Side chains at a minibinder's interface with an ArsR/SmtB regulator

The starting design is a 78-residue minibinder that lays two helices against a mostly helical surface of its target, an ArsR/SmtB family metalloregulatory transcription factor from Enterobacterales.

Target sequence: MIPLSAFYRLLSDESRLNILLLLRESGELCVCHISEELGLPQPAISRNLAMLKASRILRDRRNGKWVYYRLNEMLPVWMNDILEITQRQAKTVPGRKRPLKINQP

Starting design: SEEEEEEEEEEEEAERTRIAREAGRHAIDLLRNGTDDGERKMVRLARLVLAEYAERYGNERARRQLARLDRAIREAAQ

Backbone model:
């Protein structure tokens, strides 16, 4: 599994962070569903998913023509800790209904 | 068994100590060299992790690194 500094670099991209938080809440999703939920173009989603899969943070599976992504169930405790902390902080911003980004001044 | 549970907790605490050390050093390096919004988000995330490890788990390394990071943040604000 990748080192902490590499994981932080992955999380520094807002789109990648939101993908991870969405999958943590929803479980397994295809590219089109992720794109729709986050309002981002599918090519951008696909590039970020490829990075996260290459780092073994996500796993994929095929079901017919569809590729589904999910968080790797074997993530180290410290990665799950960071994702949980991040998700908790994102949810403390008033008025938001969707998984949130780290948007601090 | 109790022995297996105790060993797992010791390993997790050791990993938290290692992570706390890395998070603190990485965040301080970013403060000294980084200026973009992504790097600021990473510093804030590191601080949240250090605070959680210090408060929730009583991790001494995290407490120490949090103090170092907070000093570095104050220095960067000048």
């Amino acid at each position: 599994m990748i080192p902490l500094s590499a994981f932080y670099r992955l999380l520094s991209d807002e789109s990648r962070l939101n993908i991870l938080l969405l999958l943590r809440e929803s479980g397994e999703l295809c590219v089109c569903h992720i794109s729709e939920e986050l309002g981002l173009p599918q090519p951008a989603i696909s590039r970020n998913l490829a990075m996260l899969k290459a780092s073994r943070i996500l796993r994929d599976r095929r079901n017919g023509k569809w590729v589904y992504y999910r968080l790797n169930e074997m993530l180290p405790v410290w990665m799950n800790d960071i994702l949980e902390i991040t998700q908790r902080q994102a949810k403390t911003v008033p008025g938001r209904k969707r998984p949130l980004k780290i948007n601090q001044p | 068994s109790e022995e297996e549970e105790e060993e797992e907790e010791e390993e997790e605490e050791a990993e938290r100590t290692r992570i706390a050390r890395e998070a603190g050093r990485h965040a301080i390096d970013l403060l000294r060299n980084g200026t973009d919004d992504g790097e600021r988000k990473m510093v804030r995330l590191a601080r949240l992790v250090l605070a959680e490890y210090a408060e929730r788990y009583g991790n001494e390394r995290a407490r120490r690194q949090l103090a170092r990071l907070d000093r570095a943040i104050r220095e960067a604000a000048q």

All structures and outcomes here are computed predictions that no experiment has checked. Residues belong to the binder unless marked as the target's.

On the binder's first helix, E12 touches target V77, E15 hydrogen-bonds to target W78, I19 lies against target L4 and W78, and H26 meets target S5 and Y8. On the second, M42, L45 and A46 gather around target Y8, while L48 and V49 between them cover target I82, I85 and Q89. Y53 hydrogen-bonds to target D81, and salt bridges join K41 to target E14 and E52 to target R88.

Problem: In brief, what is the expected effect of E15D on binding?

Solution: Essentially none is expected, and the starting design stays. Aspartate, one carbon shorter than glutamate, loses both the hydrogen bond and the packing with target W78. That contact therefore seems dispensable in this design.

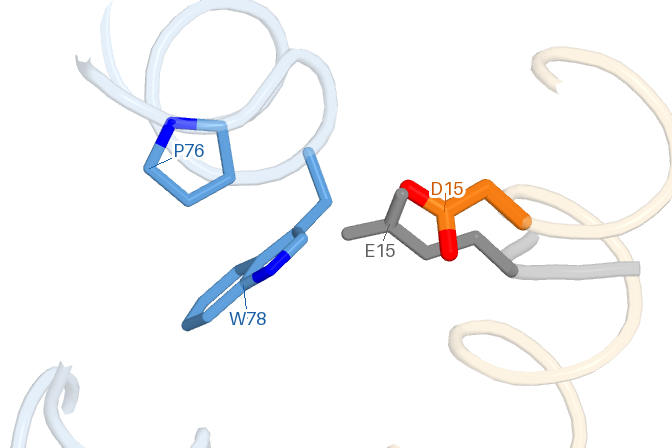
E15D beside target P76 and W78, with the old side chain gray, the new one orange and target residues blue. Dashes in these pictures mark polar contacts in a single prediction; the description keeps to bonds found in a majority of the models.

Problem: Would dropping the E22L, M42D mutant from our panel mean missing a better binder?

Solution: No, predicted binding declines. E22 only grazed target L4, whereas M42 lay against target Y8, R9 and S12. The mutant has no reliable placement on the target. Putting a charge where methionine met an aromatic ring may be costly, but either change could be responsible.

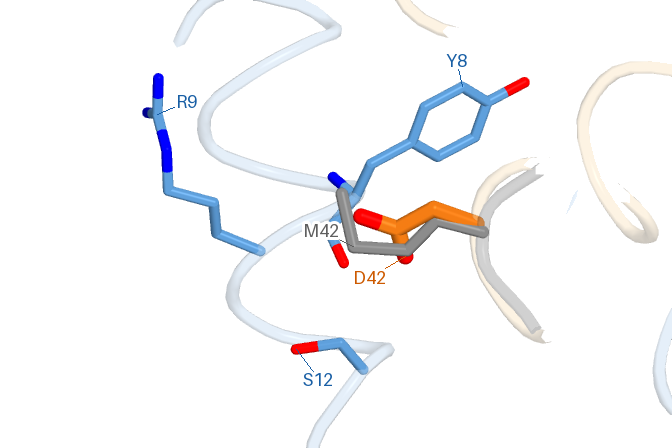
M42D laid onto the earlier design's pose, near target Y8, R9 and S12.

Problem: Is E15W with M42W likely to harm binding?

Solution: Yes, it is predicted to be harmful. Tryptophans replace side chains that touched target W78 and the patch around target Y8, and the binding arrangement becomes uncertain. One or both sites may lack room for so large a ring.

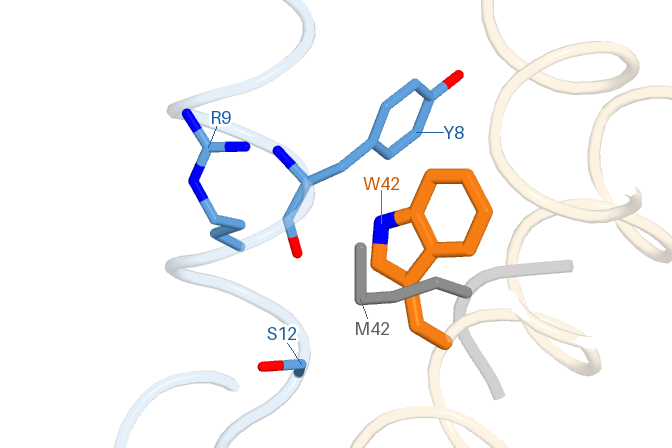
M42W with target Y8, R9 and S12.

Problem: Does E22Q with Y53R leave binding unchanged?

Solution: No, modelled binding falls sharply. Arginine might seem a natural partner for target D81, but tyrosine supplied ring packing there as well as a hydrogen bond. That loss is a plausible cause, though no dependable complex emerges and E22Q, near target L4, may contribute.

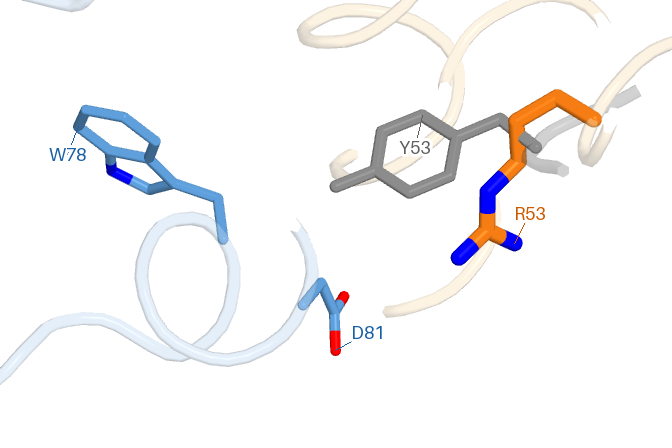
Y53R with target W78 and D81.

Problem: What should we expect of M42Q together with E52D?

Solution: Binding is expected to stay about the same, and neither change is kept. Q42 still touches target Y8 and R9, while K41 takes over the contact with target S12. D52 preserves both the packing against target I85 and the salt bridge to target R88, suggesting that a shorter acid suffices. Elsewhere, E15 loses its hydrogen bond to target W78.

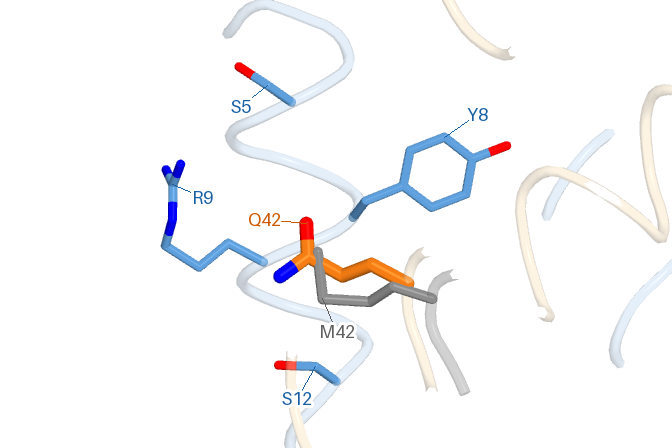
M42Q with target S5, Y8, R9 and S12.

Problem: Suppose we leave out E52Y. Do we miss a better binder?

Solution: No, it is predicted to bind less well. Tyrosine keeps contact with target I85 and reaches target D81, but gives up the salt bridge to target R88. The added packing apparently cannot make up for the charge pair.

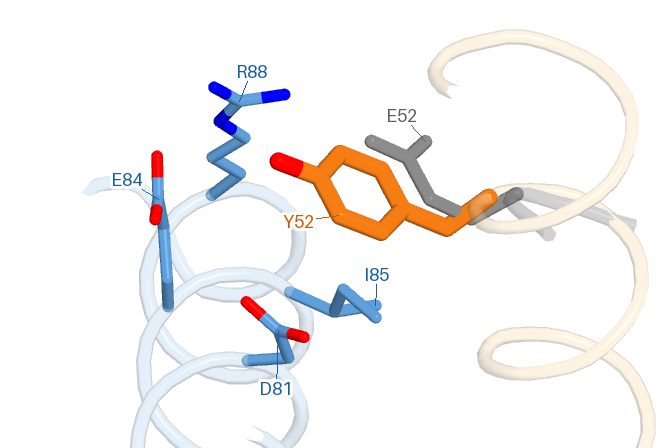
E52Y with target D81, E84, I85 and R88.

Problem: Is A23F likely to hurt binding?

Solution: No, the prediction is neutral, and the starting design stays. Alanine scarcely reached target L4 and Y8, while phenylalanine rests against both and against target I82. V49 also gains target I85, but H26 loses target S5 and A46 loses target Y8, so gains and losses may cancel.

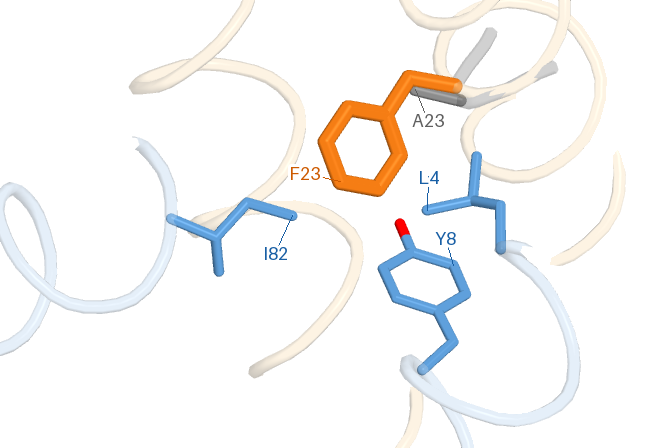
A23F with target L4, Y8 and I82.

Problem: Is binding the same after E22Y and Y53I?

Solution: No, computed binding drops steeply, and the binder cannot be placed with confidence. Isoleucine has no hydroxyl to offer target D81, which may explain the drop, although the new ring near target L4 could also matter.

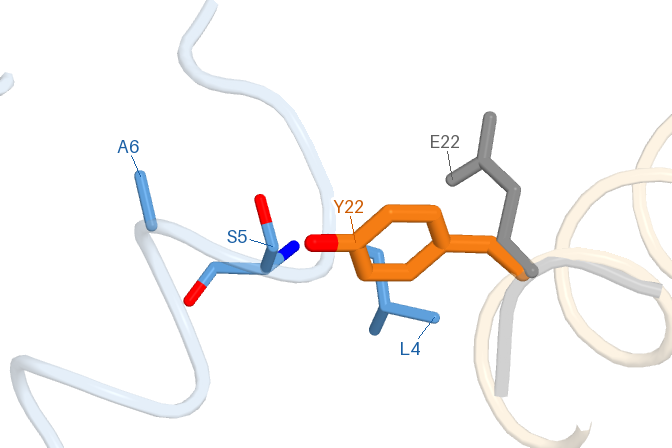
E22Y laid onto the earlier design's pose, near target L4, S5 and A6.

Problem: A short answer, please: what is V49L expected to do?

Solution: It is expected to enhance binding greatly, and this mutant becomes the best design so far. Valine touched target I82, whereas leucine spans target I82 and I85. Its extra reach probably fills this hydrophobic patch better, and leucine also suits a helix better than valine does. Elsewhere, R16 gains a salt bridge to target D81 as K41 loses its own to target E14. V49L is carried forward.

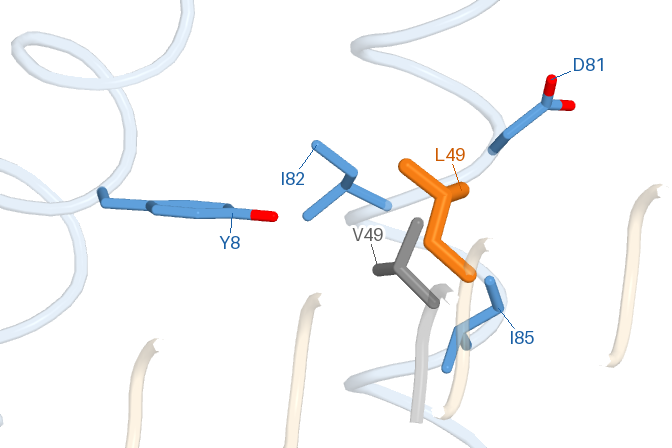
V49L with target Y8, D81, I82 and I85.

Problem: If we discard L48I with E52A, are we passing over a better binder?

Solution: No, predicted binding is far weaker than in the V49L design. Both positions still touch target I85, but I48 loses target Q89 and A52 cannot pair with target R88. The missing salt bridge echoes E52Y, though the two changes cannot be separated here.

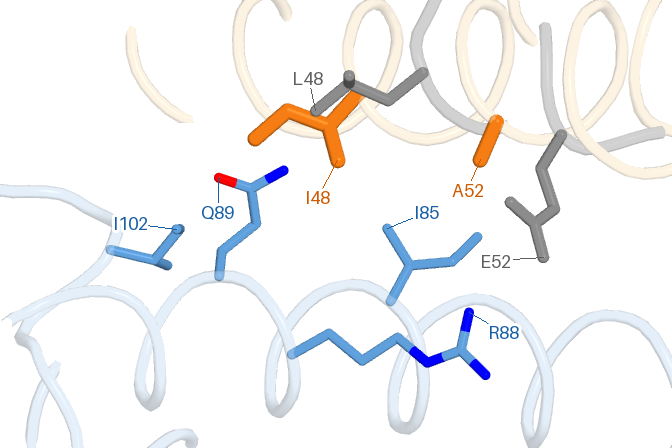
L48I and E52A with target I85, R88, Q89 and I102.

Problem: Are E22D and E52N together likely to be harmful?

Solution: Yes, the predicted harm is large. D22 nearly lets go of target L4, which E22 contacts in the best design so far. N52 stays against target I85 without the bridge to target R88. R16 also parts from target D81, and L49 from target I85. Since the similarly sized aspartate was tolerated at 52 earlier, the missing charge is a reasonable suspect.

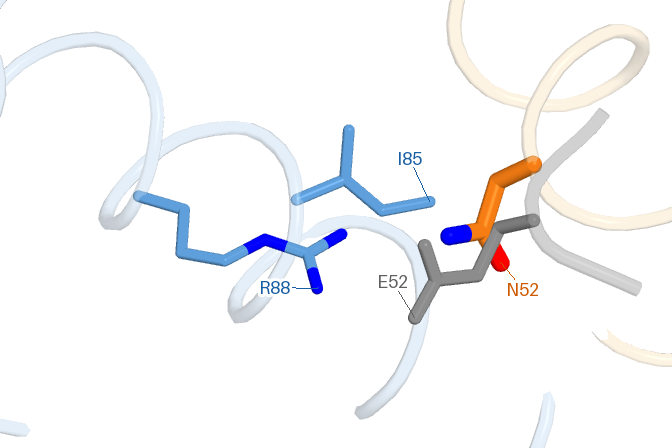
E52N with target I85 and R88.

Problem: Do A23I and L48V leave binding where it was?

Solution: No, modelled binding goes down a long way. Local contacts do not explain it, since I23 sits more firmly against target L4 and V48 still touches target I85 and Q89. Wider shifts may matter: E12 loses target V77, R16 loses its bridge to target D81, and L45 trades target Y8 for target T86.

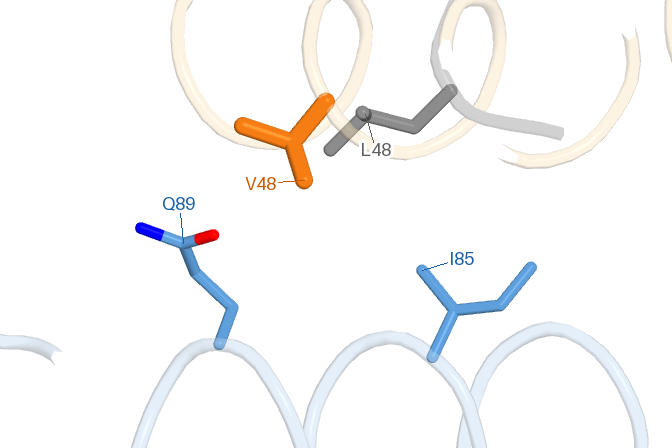
L48V with target I85 and Q89.

Problem: What effect on binding would you report for M42F?

Solution: It is expected to diminish binding greatly. Phenylalanine touches target Y8 as methionine did. Farther off, R16 gains target V77, but E15 loses its hold on target W78 and R56 loses a salt bridge to target E84. Perhaps the rigid ring fits only by shifting the binder.

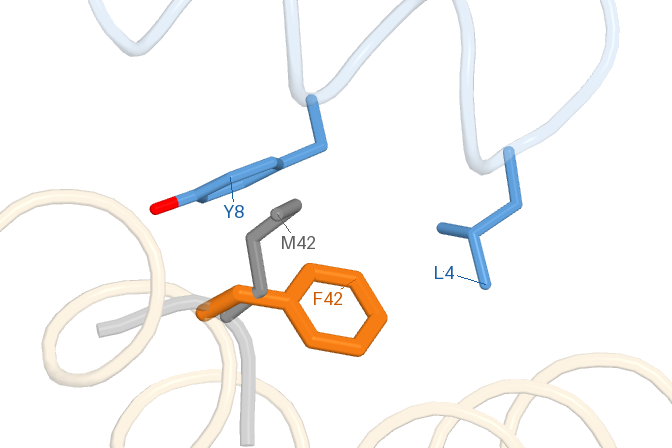
M42F with target L4 and Y8.

Problem: Would skipping I19F cost us a better binder?

Solution: No, computed binding declines. The ring keeps target W78 and adds target L4, and R16 gains target V77. Meanwhile, E15's hydrogen bond moves from target W78 to the backbone of target V77. These contacts give no clear reason for the decline.

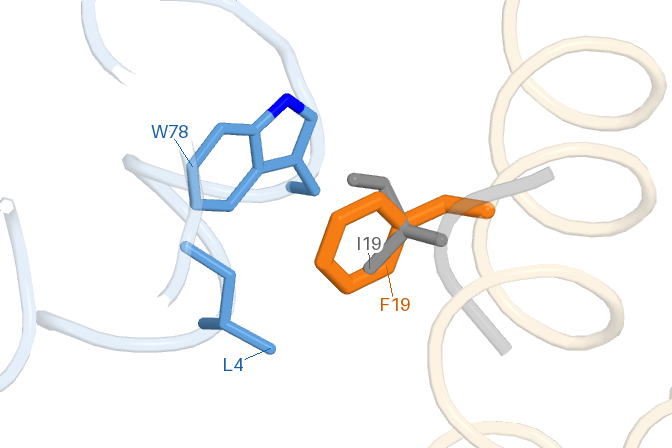
I19F with target L4 and W78.

Problem: Is binding likely to suffer from I19M with Y53H?

Solution: Yes, it is predicted to suffer badly, with no trustworthy pose. I19 lay against target W78, and Y53 bonded to target D81. Histidine may be too short to stand in for tyrosine. The replacements of Y53 have all fared very poorly, though each came with a second change.

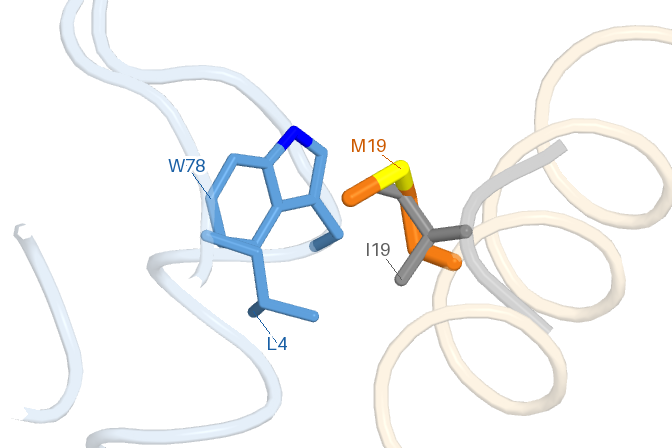
I19M with target L4 and W78.

Problem: Does R16E leave binding unchanged?

Solution: No, predicted binding falls heavily, and the binder's position becomes uncertain. Arginine formed a salt bridge with target D81. Reversing its charge probably turns that attraction into repulsion.

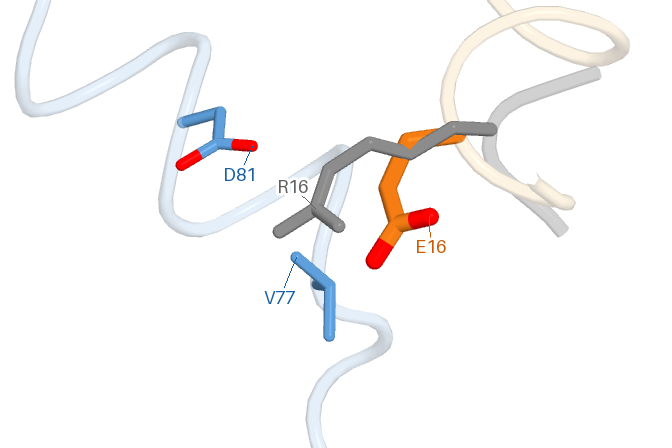
R16E with target V77 and D81.

Problem: Briefly, what is the expected effect of K41F with M42A?

Solution: The pair is expected to enhance binding. K41 had no stable partner in the V49L design, whereas F41 settles against target L11, S12 and L17, a largely hydrophobic patch suited to a ring. A42 retains contact with target Y8 and may leave its neighbour more room, though neither change is tested alone. Both join V49L in the best design so far.

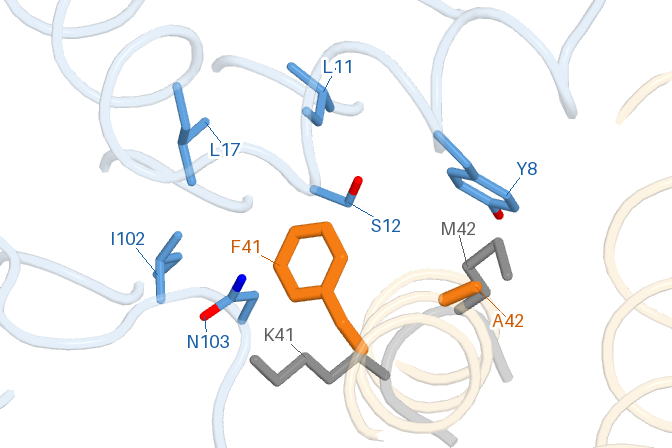
K41F and M42A with target Y8, L11, S12 and L17.

Problem: If H26Y comes off the panel, does a better binder go with it?

Solution: No, modelled binding is weaker than in the best design so far. Tyrosine keeps target S5 and Y8 and adds target L4, while I19 gains target L4 and A46 gains target Y8. However, E22 loses target L4, F41 loses target L11, and R16's bridge to target D81 breaks. The larger ring may displace contacts worth more than those it brings.

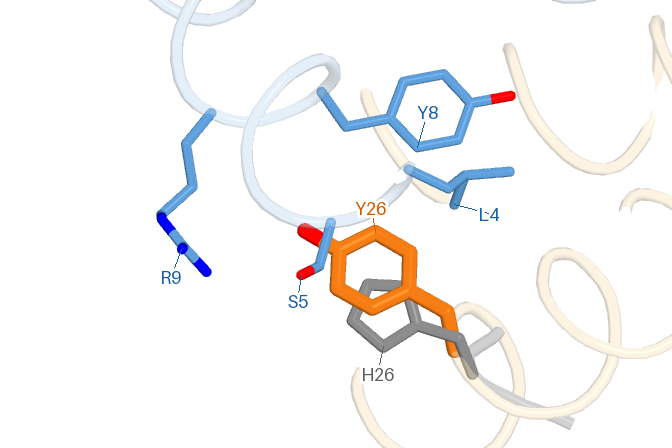
H26Y with target L4, S5, Y8 and R9.

Problem: Is E3G with L48I likely to harm binding?

Solution: Yes, harm is predicted, and neither change is kept. I48 holds target I85 but again loses target Q89, suggesting that leucine's shape fits better. Position 3 makes no lasting target contact before or after, although glycine could loosen the first helix.

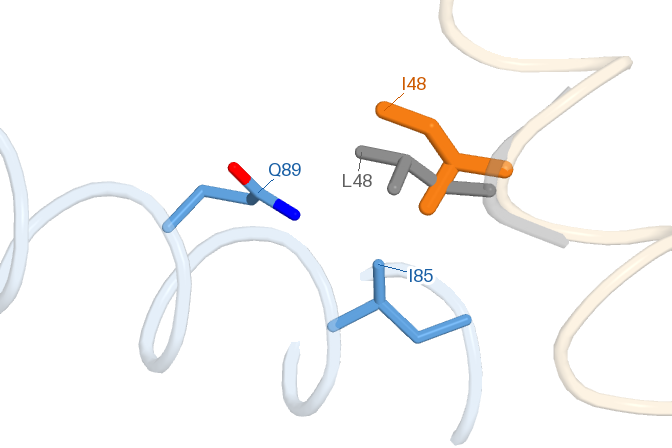
L48I with target I85 and Q89.

The best design overall carries K41F, M42A and V49L. Its interface is modelled with confidence, and it is predicted to bind far better than the starting design.

Final design: SEEEEEEEEEEEEAERTRIAREAGRHAIDLLRNGTDDGERFAVRLARLLLAEYAERYGNERARRQLARLDRAIREAAQ

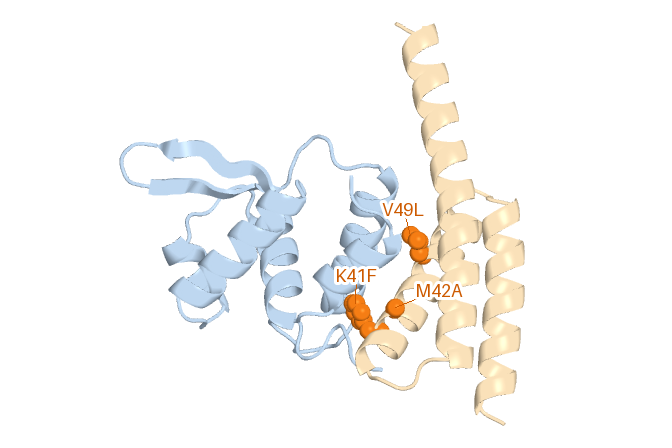
The whole final complex, with the target pale blue, the binder pale orange and the changed side chains F41, A42 and L49 as orange spheres.

What, then, does this target want? The predictions favor well-fitted hydrophobic side chains along the binder's second helix. Leucine at 49, spanning target I82 and I85, has the clearest support. Phenylalanine at 41 paired with alanine at 42 covers target Y8, L11, S12 and L17. L45 lies against target Y8 and I82, and L48 against target I85 and Q89. On the first helix, I19 at target W78 and H26 at target S5 and Y8 are each preferred to the larger aromatic residue tried.

Around this packing, the predictions favor matched polar partners: arginine at 16 and probably tyrosine at 53 for target D81, and an acid at 52 for target R88. They argue against reversing the charge at 16, removing it at 52, or putting large rings at 42. Less certainly, because the changes came in pairs, they disfavor aspartate at 42 and isoleucine or valine at 48. Added bulk seems useful only where the target has room for it and these polar pairings survive.